Engineer: The target is ribosome-associated protein YbcJ from Panacagrimonas perspica.

Target sequence: MRPGTMQRLGVTGFTRDAGACARRLSFRFFPTIRLMQTTTFTLEADYVELNQLLKLCGACESGGAGKMLVAEGRVSVDGKVESRKTAKIRAGQIVNCDDLRIRVVAGPA

Starting nanobody sequence: QLQLVESGGGLVQAGGSMRLSCAASRNLDSMFVGWHRQAPGKQRELVAKIGIIRAFYADSVKGRFTISRDNTKNTVYLQMNSLKVEDTAVYYCAAFIYRVGGDYWGQGTQVTVSS

Computed backbone of the complex, before any changes:
């Protein structure tokens, strides 16, 4: 089972014929296909705090949960893991958390 | 100032369905929007909330209620299926925007589920 686009990764089929069967790699289990979700966050002020950005985009339910995501090392800003739970995020920055990519942009004038 | 107007409430039989709407006076960009409810004699409780791409639900409504947003209409919906008498409450729309100031609330819409 070998996809070029998203494909259901089979649980496996081994064939175990008459003792001489070449074992196929039946852990063609699905490759874990990790779909990145990209979204845009439009600033309402000069910046947004990182934990609140995560909440607003839906990475977590609350600002407190956002702080925990940061503490767990699951959040990067501009490609670098961020340890500051309330880091100020400004227009032009990119935040990644798990499968979520957030592009932060300035609001309309 | 953000204004939120709920609609769609009313009387429905148990087991039935109803959809609530929350119309916002501006685009939904950068908003975290939720539905809360308050039954007589009880505290207001969260029902569902939605960020830009993901939704969250109270345990009591999971699998029965669905929150969604239509950014082209500046409207957030609460689809309520398999309604129970205990779902009877005033339902409020609320929004959070990262700015100075607090939350924004609608006036509420009554949902009454009859047995």
């Amino acid at each position: 089972m070998r996809p070029g686009t998203m494909q259901r990764l089979g649980v496996t089929g081994f064939t175990r014929d008459a003792g001489a069967c070449a074992r196929r790699l039946s852990f063609r289990f699905f490759p874990t296909i990790r779909l990145m979700q990209t979204t845009t966050f439009t600033l309402e002020a000069d910046y947004v705090e990182l934990n609140q950005l995560l909440k607003l985009c839906g990475a977590c339910e609350s600002g407190g949960a956002g702080k925990m995501l940061v503490a767990e090392g699951r959040v990067s800003v501009d490609g670098k893991v961020e340890s500051r739970k309330t880091a100020k995020i400004r227009a032009g920055q990119i935040v990644n958390c798990d499968d979520l990519r957030i592009r932060v942009v300035a609001g309309p004038a | 100032q953000l204004q939120l107007v709920e609609s769609g409430g009313g009387l429905v039989q148990a087991g039935g369905s109803m959809r609530l709407s929350c119309a916002a006076s501006r685009n939904l960009d950068s908003m975290f929007v939720g539905w809360h409810r308050q039954a007589p004699g009880k505290q207001r409780e969260l029902v569902a909330k939605i960020g830009i791409i993901r939704a969250f639900y109270a345990d009591s409504v999971k699998g029965r209620f669905t929150i969604s947003r239509d950014n082209t209409k500046n409207t957030v919906y609460l689809q309520m299926n398999s309604l129970k008498v205990e779902d009877t409450a005033v339902y409020y729309c609320a929004a959070f925007i990262y700015r100075v100031g607090g939350d924004y609330w609608g006036q509420g819409t009554q949902v009454t589920v009859s047995s």

Analyst: Every structure and binding outcome here is predicted, and none is measured.

Engineer: The binder's F56, in CDR2, rests against target G58, C60 and E61. What does F56E do to the strength of the complex?

Analyst: It is predicted to weaken it greatly, leaving no reliable binding mode. Glutamate probably sacrifices the ring's packing while bringing a negative charge near target E61. The start remains the best design so far.

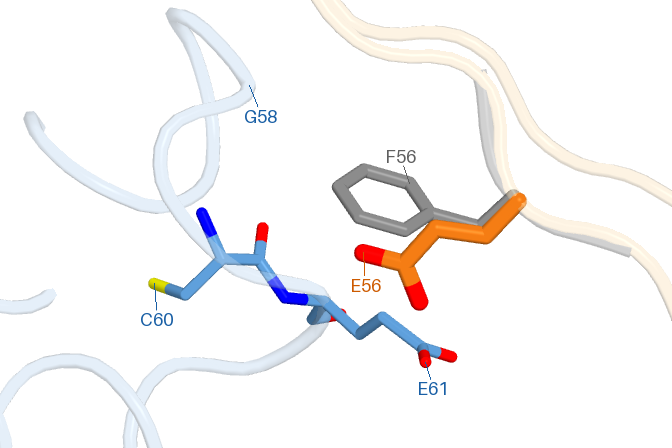
F56E overlaid on the earlier pose, with the old side chain gray, the new one orange, and target G58, C60 and E61 blue. Dashes in these pictures mark polar contacts in a single prediction; the text counts only contacts that most of the models share.

Engineer: Binder Y98, in CDR3, touches target V48 and Q52 and both packs against and hydrogen bonds to E49. Does Y98T lose or gain affinity?

Analyst: It loses much of its predicted affinity, and its placement becomes uncertain. Threonine keeps a hydroxyl but is probably too short to reach those partners.

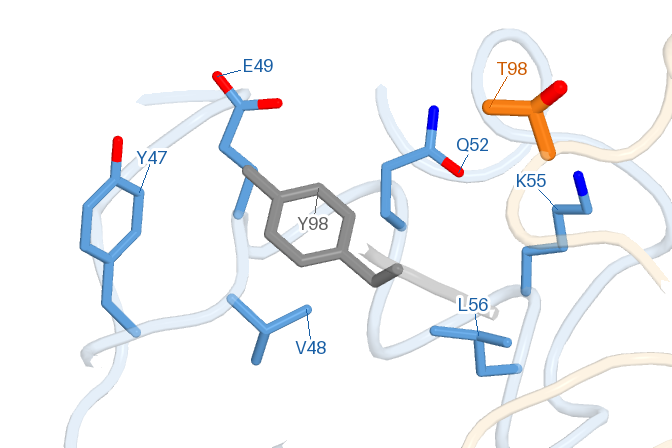
Y98T overlaid on the earlier pose, near target V48, E49 and Q52.

Engineer: Binder R54, in CDR2, lies against target G58. What is the net effect of R54S?

Analyst: A large loss in predicted binding, with no dependable pose. Serine may be too small to cover that target loop.

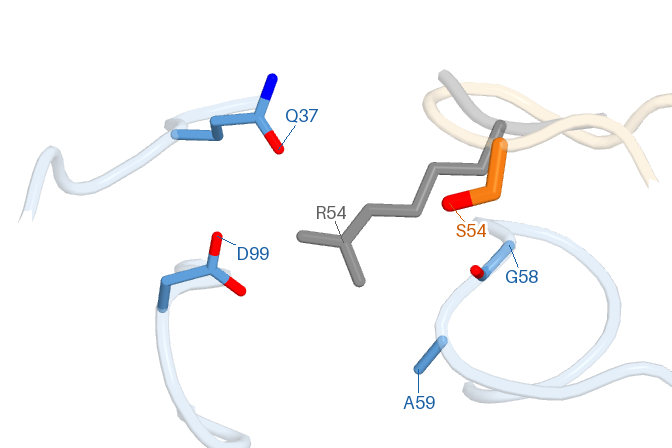
R54S overlaid on the earlier pose, near target Q37, G58 and D99.

Engineer: Binder F96, in CDR3, sits against target K55 and L56. What does F96W do to the complex?

Analyst: It weakens it sharply in the prediction, and no clear arrangement emerges. Tryptophan is still aromatic, but its larger ring may not fit against this helix.

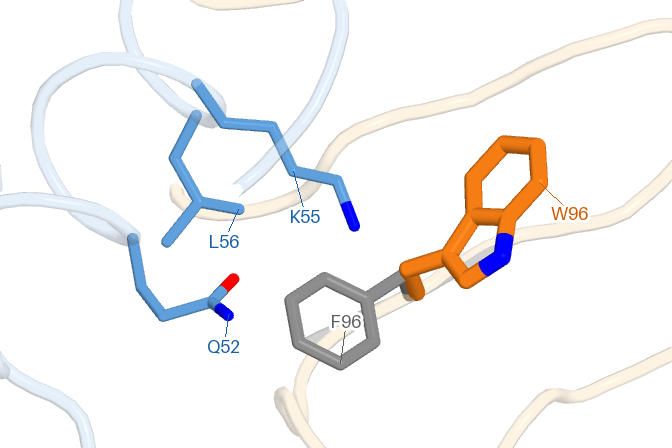
F96W overlaid on the earlier pose, near target Q52, K55 and L56.

Engineer: Back to binder Y98, beside target V48, E49 and Q52. Does Y98H cost affinity or add it?

Analyst: It is predicted to cost a great deal, and the binder cannot be placed reliably. Histidine's smaller ring probably cannot match tyrosine's combination of packing and hydrogen-bonding reach.

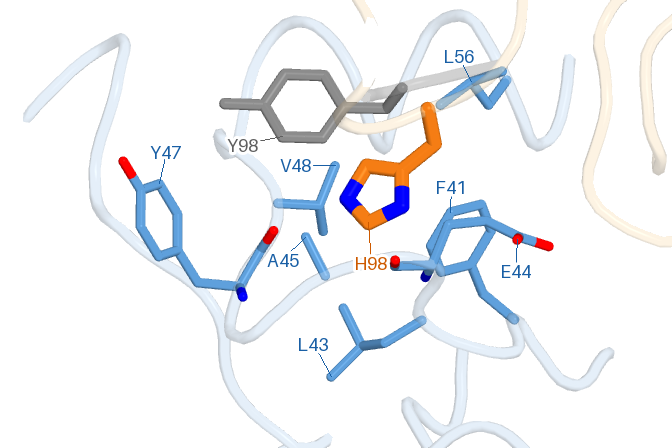
Y98H overlaid on the earlier pose, near target E44, Y47 and V48.

Engineer: Binder I53, in CDR2, touches target T39 and L100, and its backbone hydrogen bonds to that of C57. What is the net effect of I53V?

Analyst: A net gain in predicted binding, making this the best design so far. Valine keeps those contacts and adds target Q37. A shorter branched side chain may settle more comfortably against these strands.

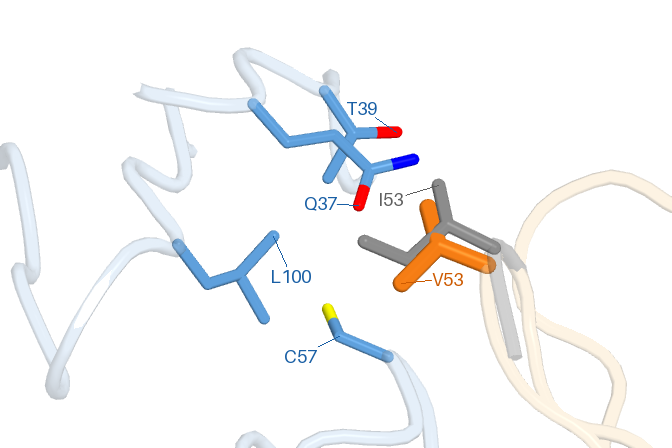
I53V with target Q37, T39, C57 and L100.

Engineer: With I53V carried forward, binder R99 in CDR3 touches target A45 and hydrogen bonds to Y47. What does R99G do to the strength of the complex?

Analyst: Nothing notable is predicted, so R99 stays. Glycine only grazes A45, while binder Y98 picks up packing with Y47. That may compensate, or the arginine may contribute little.

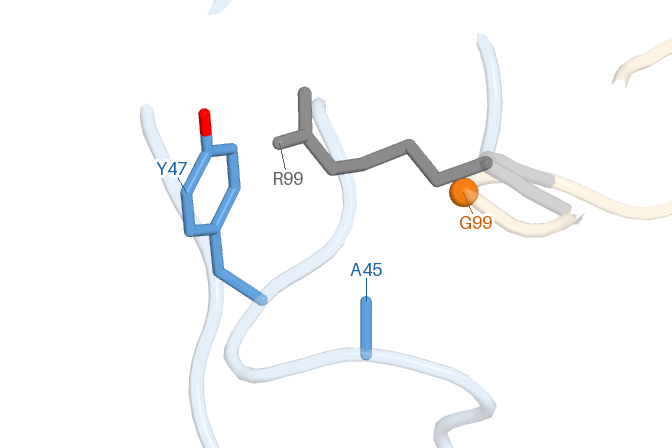
R99G with target A45 and Y47.

Engineer: Binder F56 still covers target G58, C60 and E61. Does F56R lose or gain affinity?

Analyst: Predicted affinity falls steeply, with no trustworthy pose. A charge complementary to E61 apparently cannot replace the ring's packing.

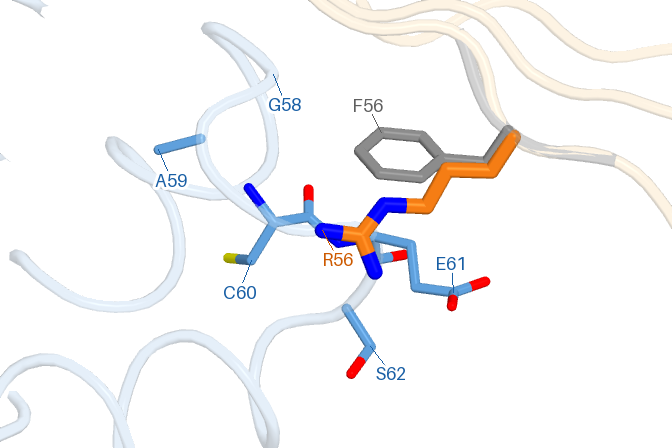
F56R overlaid on the earlier pose, near target G58, C60 and E61.

Engineer: Binder R54 now has a salt bridge to target D99 as well as its G58 contact. What is the net effect of R54L?

Analyst: A large net loss in computed binding, and the docking is uncertain. Leucine offers hydrophobic bulk, so together with serine it suggests that arginine's reach or charge matters.

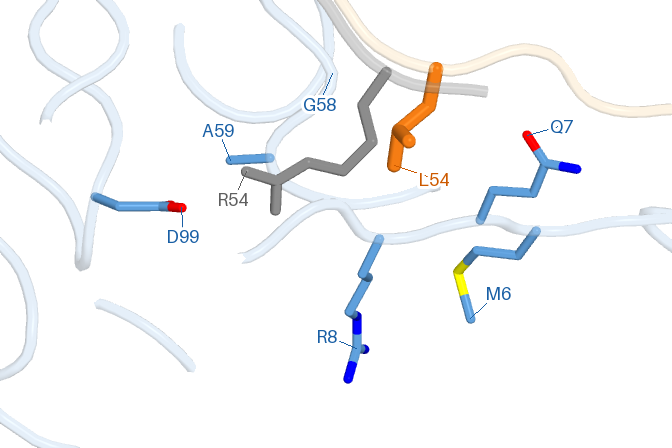
R54L with target R8, G58, A59 and D99.

Engineer: Binder I52, in CDR2, nestles against target T39, F41 and C57, with a backbone hydrogen bond to L56. What does I52V do to the complex?

Analyst: It weakens the modelled complex. Valine keeps C57 and the backbone bond but loses T39 and F41, probably for lack of reach. Elsewhere, binder R54 gains a hydrogen bond to target Q37, and binder S30 loses its packing with target E44.

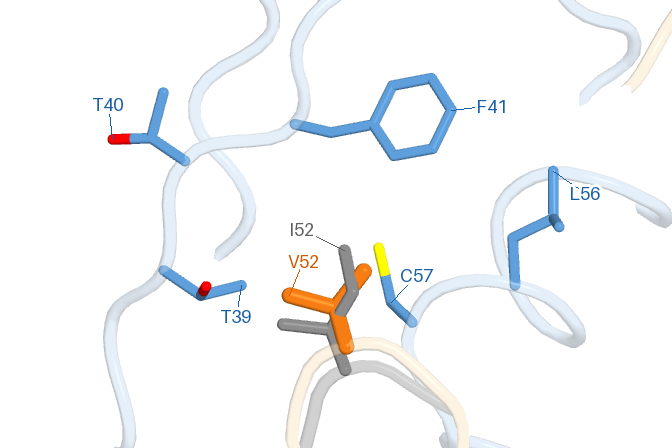
I52V with target T39, F41, L56 and C57.

Engineer: From the same isoleucine and its contacts, does I52P give up affinity or gain it?

Analyst: It gives up far more predicted affinity than valine does, and has no settled pose. Proline lacks a backbone NH and restricts the loop, which may disrupt the backbone pairing with the target.

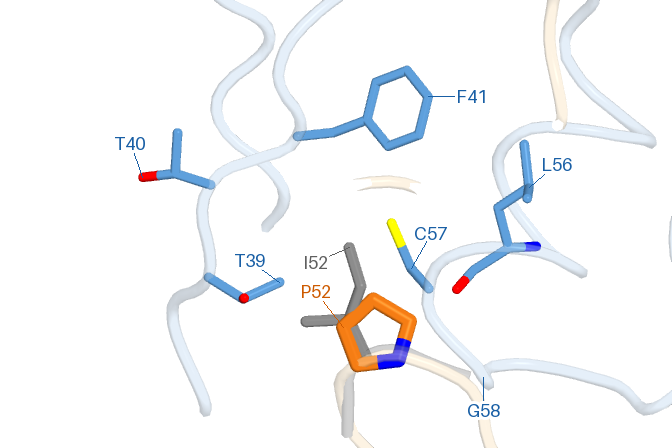
I52P overlaid on the earlier pose, near target F41, L56 and C57.

Engineer: Binder V33, in CDR1, has no consistent contact with the target. What is the net effect of V33L?

Analyst: A gain in predicted binding, so it joins I53V in the best design so far. Leucine makes no steady contact either, but binder R99 gains a salt bridge to target D46 and packing with Y47. Altered packing within the binder might reposition CDR3, though the contacts do not establish that.

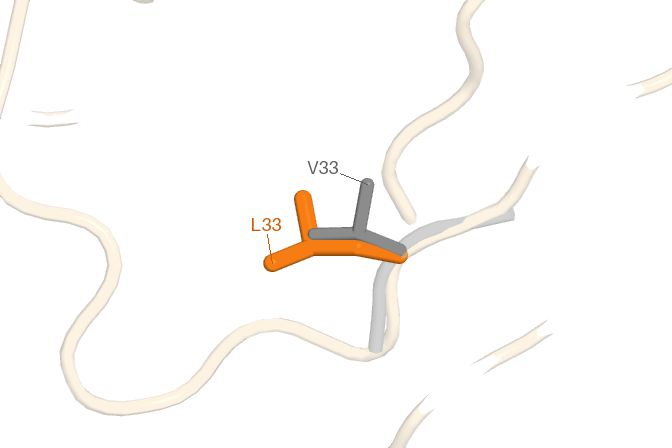
V33L, with no target residue close enough to draw.

Engineer: Binder G51, in CDR2, just brushes target K55, L56, C57 and G58. What does G51T do to the strength of the complex?

Analyst: It is expected to weaken it severely, with no convincing placement. There is probably no room for a branched side chain, or the loop needs glycine's flexibility.

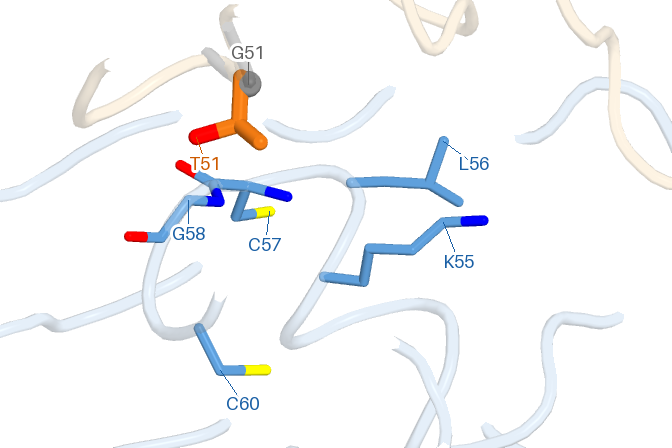
G51T overlaid on the earlier pose, near target K55, L56, C57 and G58.

Engineer: Binder F32, in CDR1, leans on target K55 and L56. Does F32T lose or gain affinity?

Analyst: It loses heavily in the prediction, and the binding mode is unresolved. Threonine likely cannot cover the leucine and the lysine's hydrocarbon stem as the ring does.

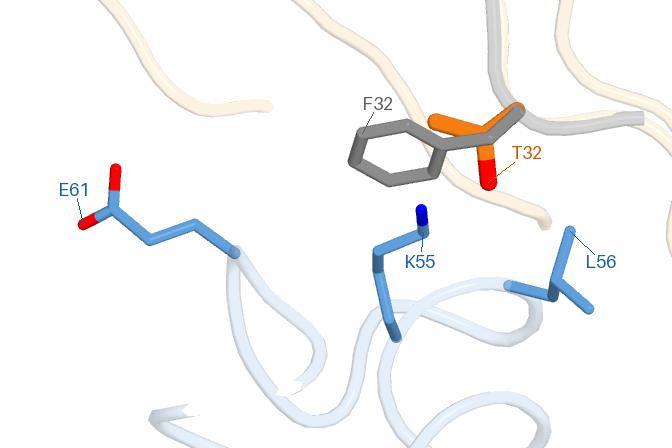
F32T overlaid on the earlier pose, near target K55, L56 and E61.

Engineer: Binder I97, in CDR3, touches target E44. What is the net effect of I97R?

Analyst: A large loss in expected binding. A salt bridge looks plausible, but no reliable complex appears. Isoleucine's shape may support the loop in a way arginine's cannot.

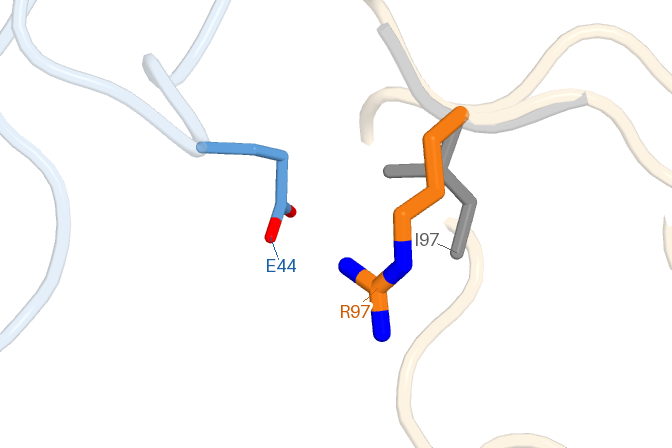
I97R overlaid on the earlier pose, near target E44.

Engineer: Returning to binder F56, over target G58, C60 and E61, what does F56N do to the complex?

Analyst: It is predicted to weaken it greatly, leaving the pose in doubt. A small neutral amide seems no substitute for the broad ring either.

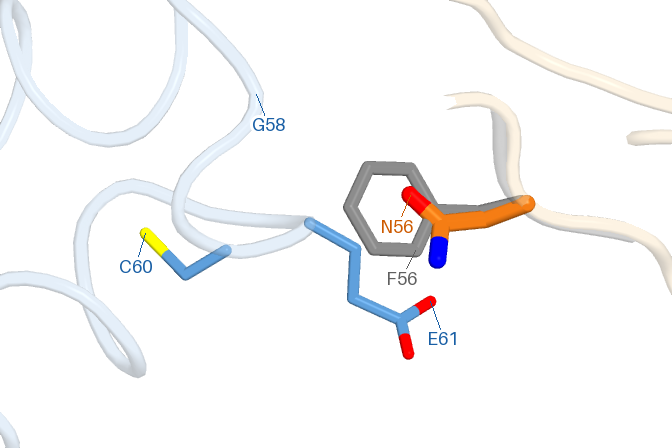
F56N overlaid on the earlier pose, near target G58, C60 and E61.

Engineer: Binder R26, in CDR1, forms a salt bridge with target E44. Does R26N cost affinity or add it?

Analyst: It costs predicted affinity. Asparagine makes no lasting contact, and the pose shifts. Binder R99 takes up a bridge to E44, but binder I97 loses its packing there, and binder R54 and Y98 lose hydrogen bonds to target G58 and E49, respectively. R26 probably helps hold the orientation.

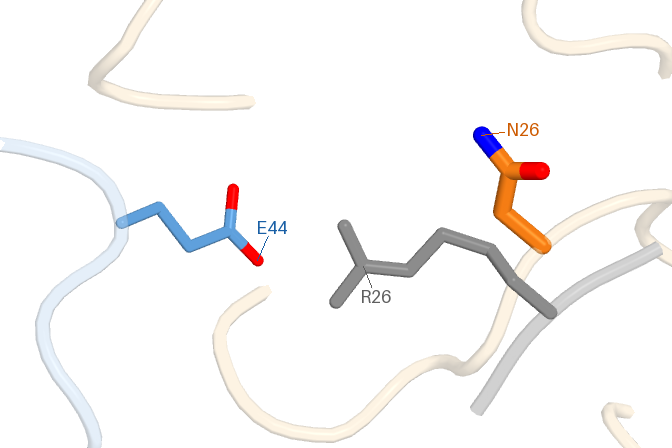
R26N with target E44.

Engineer: Binder L28, in CDR1, makes no sustained target contact. What is the net effect of L28I?

Analyst: A net gain in predicted binding, so the change is kept. Isoleucine also stays off the target, while binder F32 gains packing with target E61. The different branching may subtly reshape CDR1.

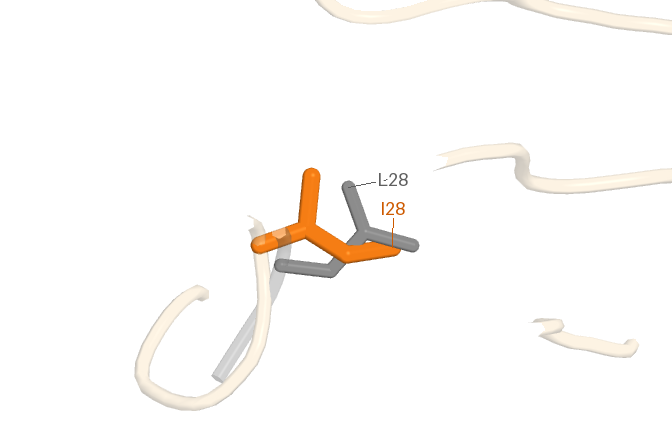
L28I, with no target residue close enough to draw.

Engineer: With binder F56 on target G58, C60 and E61, what does F56L do to the strength of the complex?

Analyst: It weakens the modelled complex greatly, and no firm pose remains. Hydrophobicity alone appears insufficient, and the substitutions here all point to a need for a flat aromatic face.

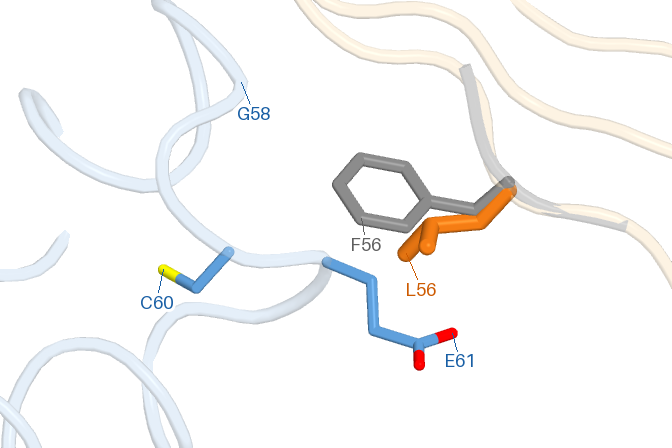
F56L overlaid on the earlier pose, near target G58, C60 and E61.

Engineer: Which design is best overall?

Analyst: L28I+V33L+I53V, which is predicted to bind far better than the start and has a confidently modelled interface.

Final sequence: QLQLVESGGGLVQAGGSMRLSCAASRNIDSMFLGWHRQAPGKQRELVAKIGIVRAFYADSVKGRFTISRDNTKNTVYLQMNSLKVEDTAVYYCAAFIYRVGGDYWGQGTQVTVSS

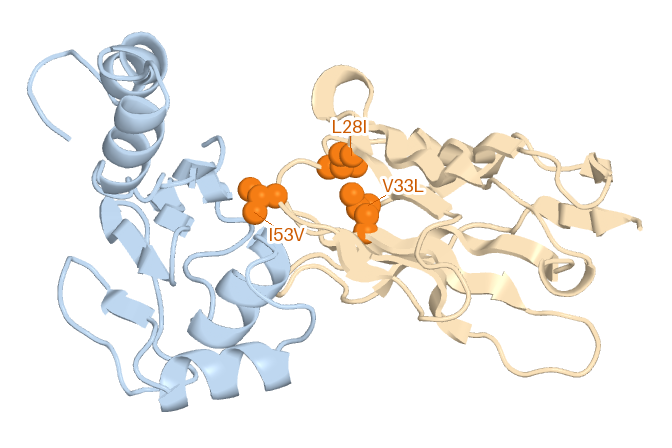
The final complex, with the target pale blue, the binder pale orange, and the side chains changed by L28I+V33L+I53V as orange spheres.

Engineer: What does this target want from a binder?

Analyst: The predictions favor well-fitted aromatic rings: binder F32 and F96 on the target helix around L56, binder F56 across the target loop from G58 to E61, and binder Y98 reaching target V48, E49 and Q52.

They also favor a close-fitting CDR2 whose backbone pairs with target L56 and C57, with glycine at binder position 51, isoleucine at 52 and valine at 53. Arginine suits binder position 26, facing target E44, and position 54, beside target G58. Binder S30 and K49 bond to target T42 and E61, respectively, though no change tests them.

The predictions disfavor shrinking the rings at binder positions 32, 56 and 98, enlarging F96 or G51, putting proline at 52, and trading packing for an apparent charge match at 56 or 97. The predicted gains come from modest swaps among aliphatic side chains, including I28 and L33, which have no steady target contact of their own.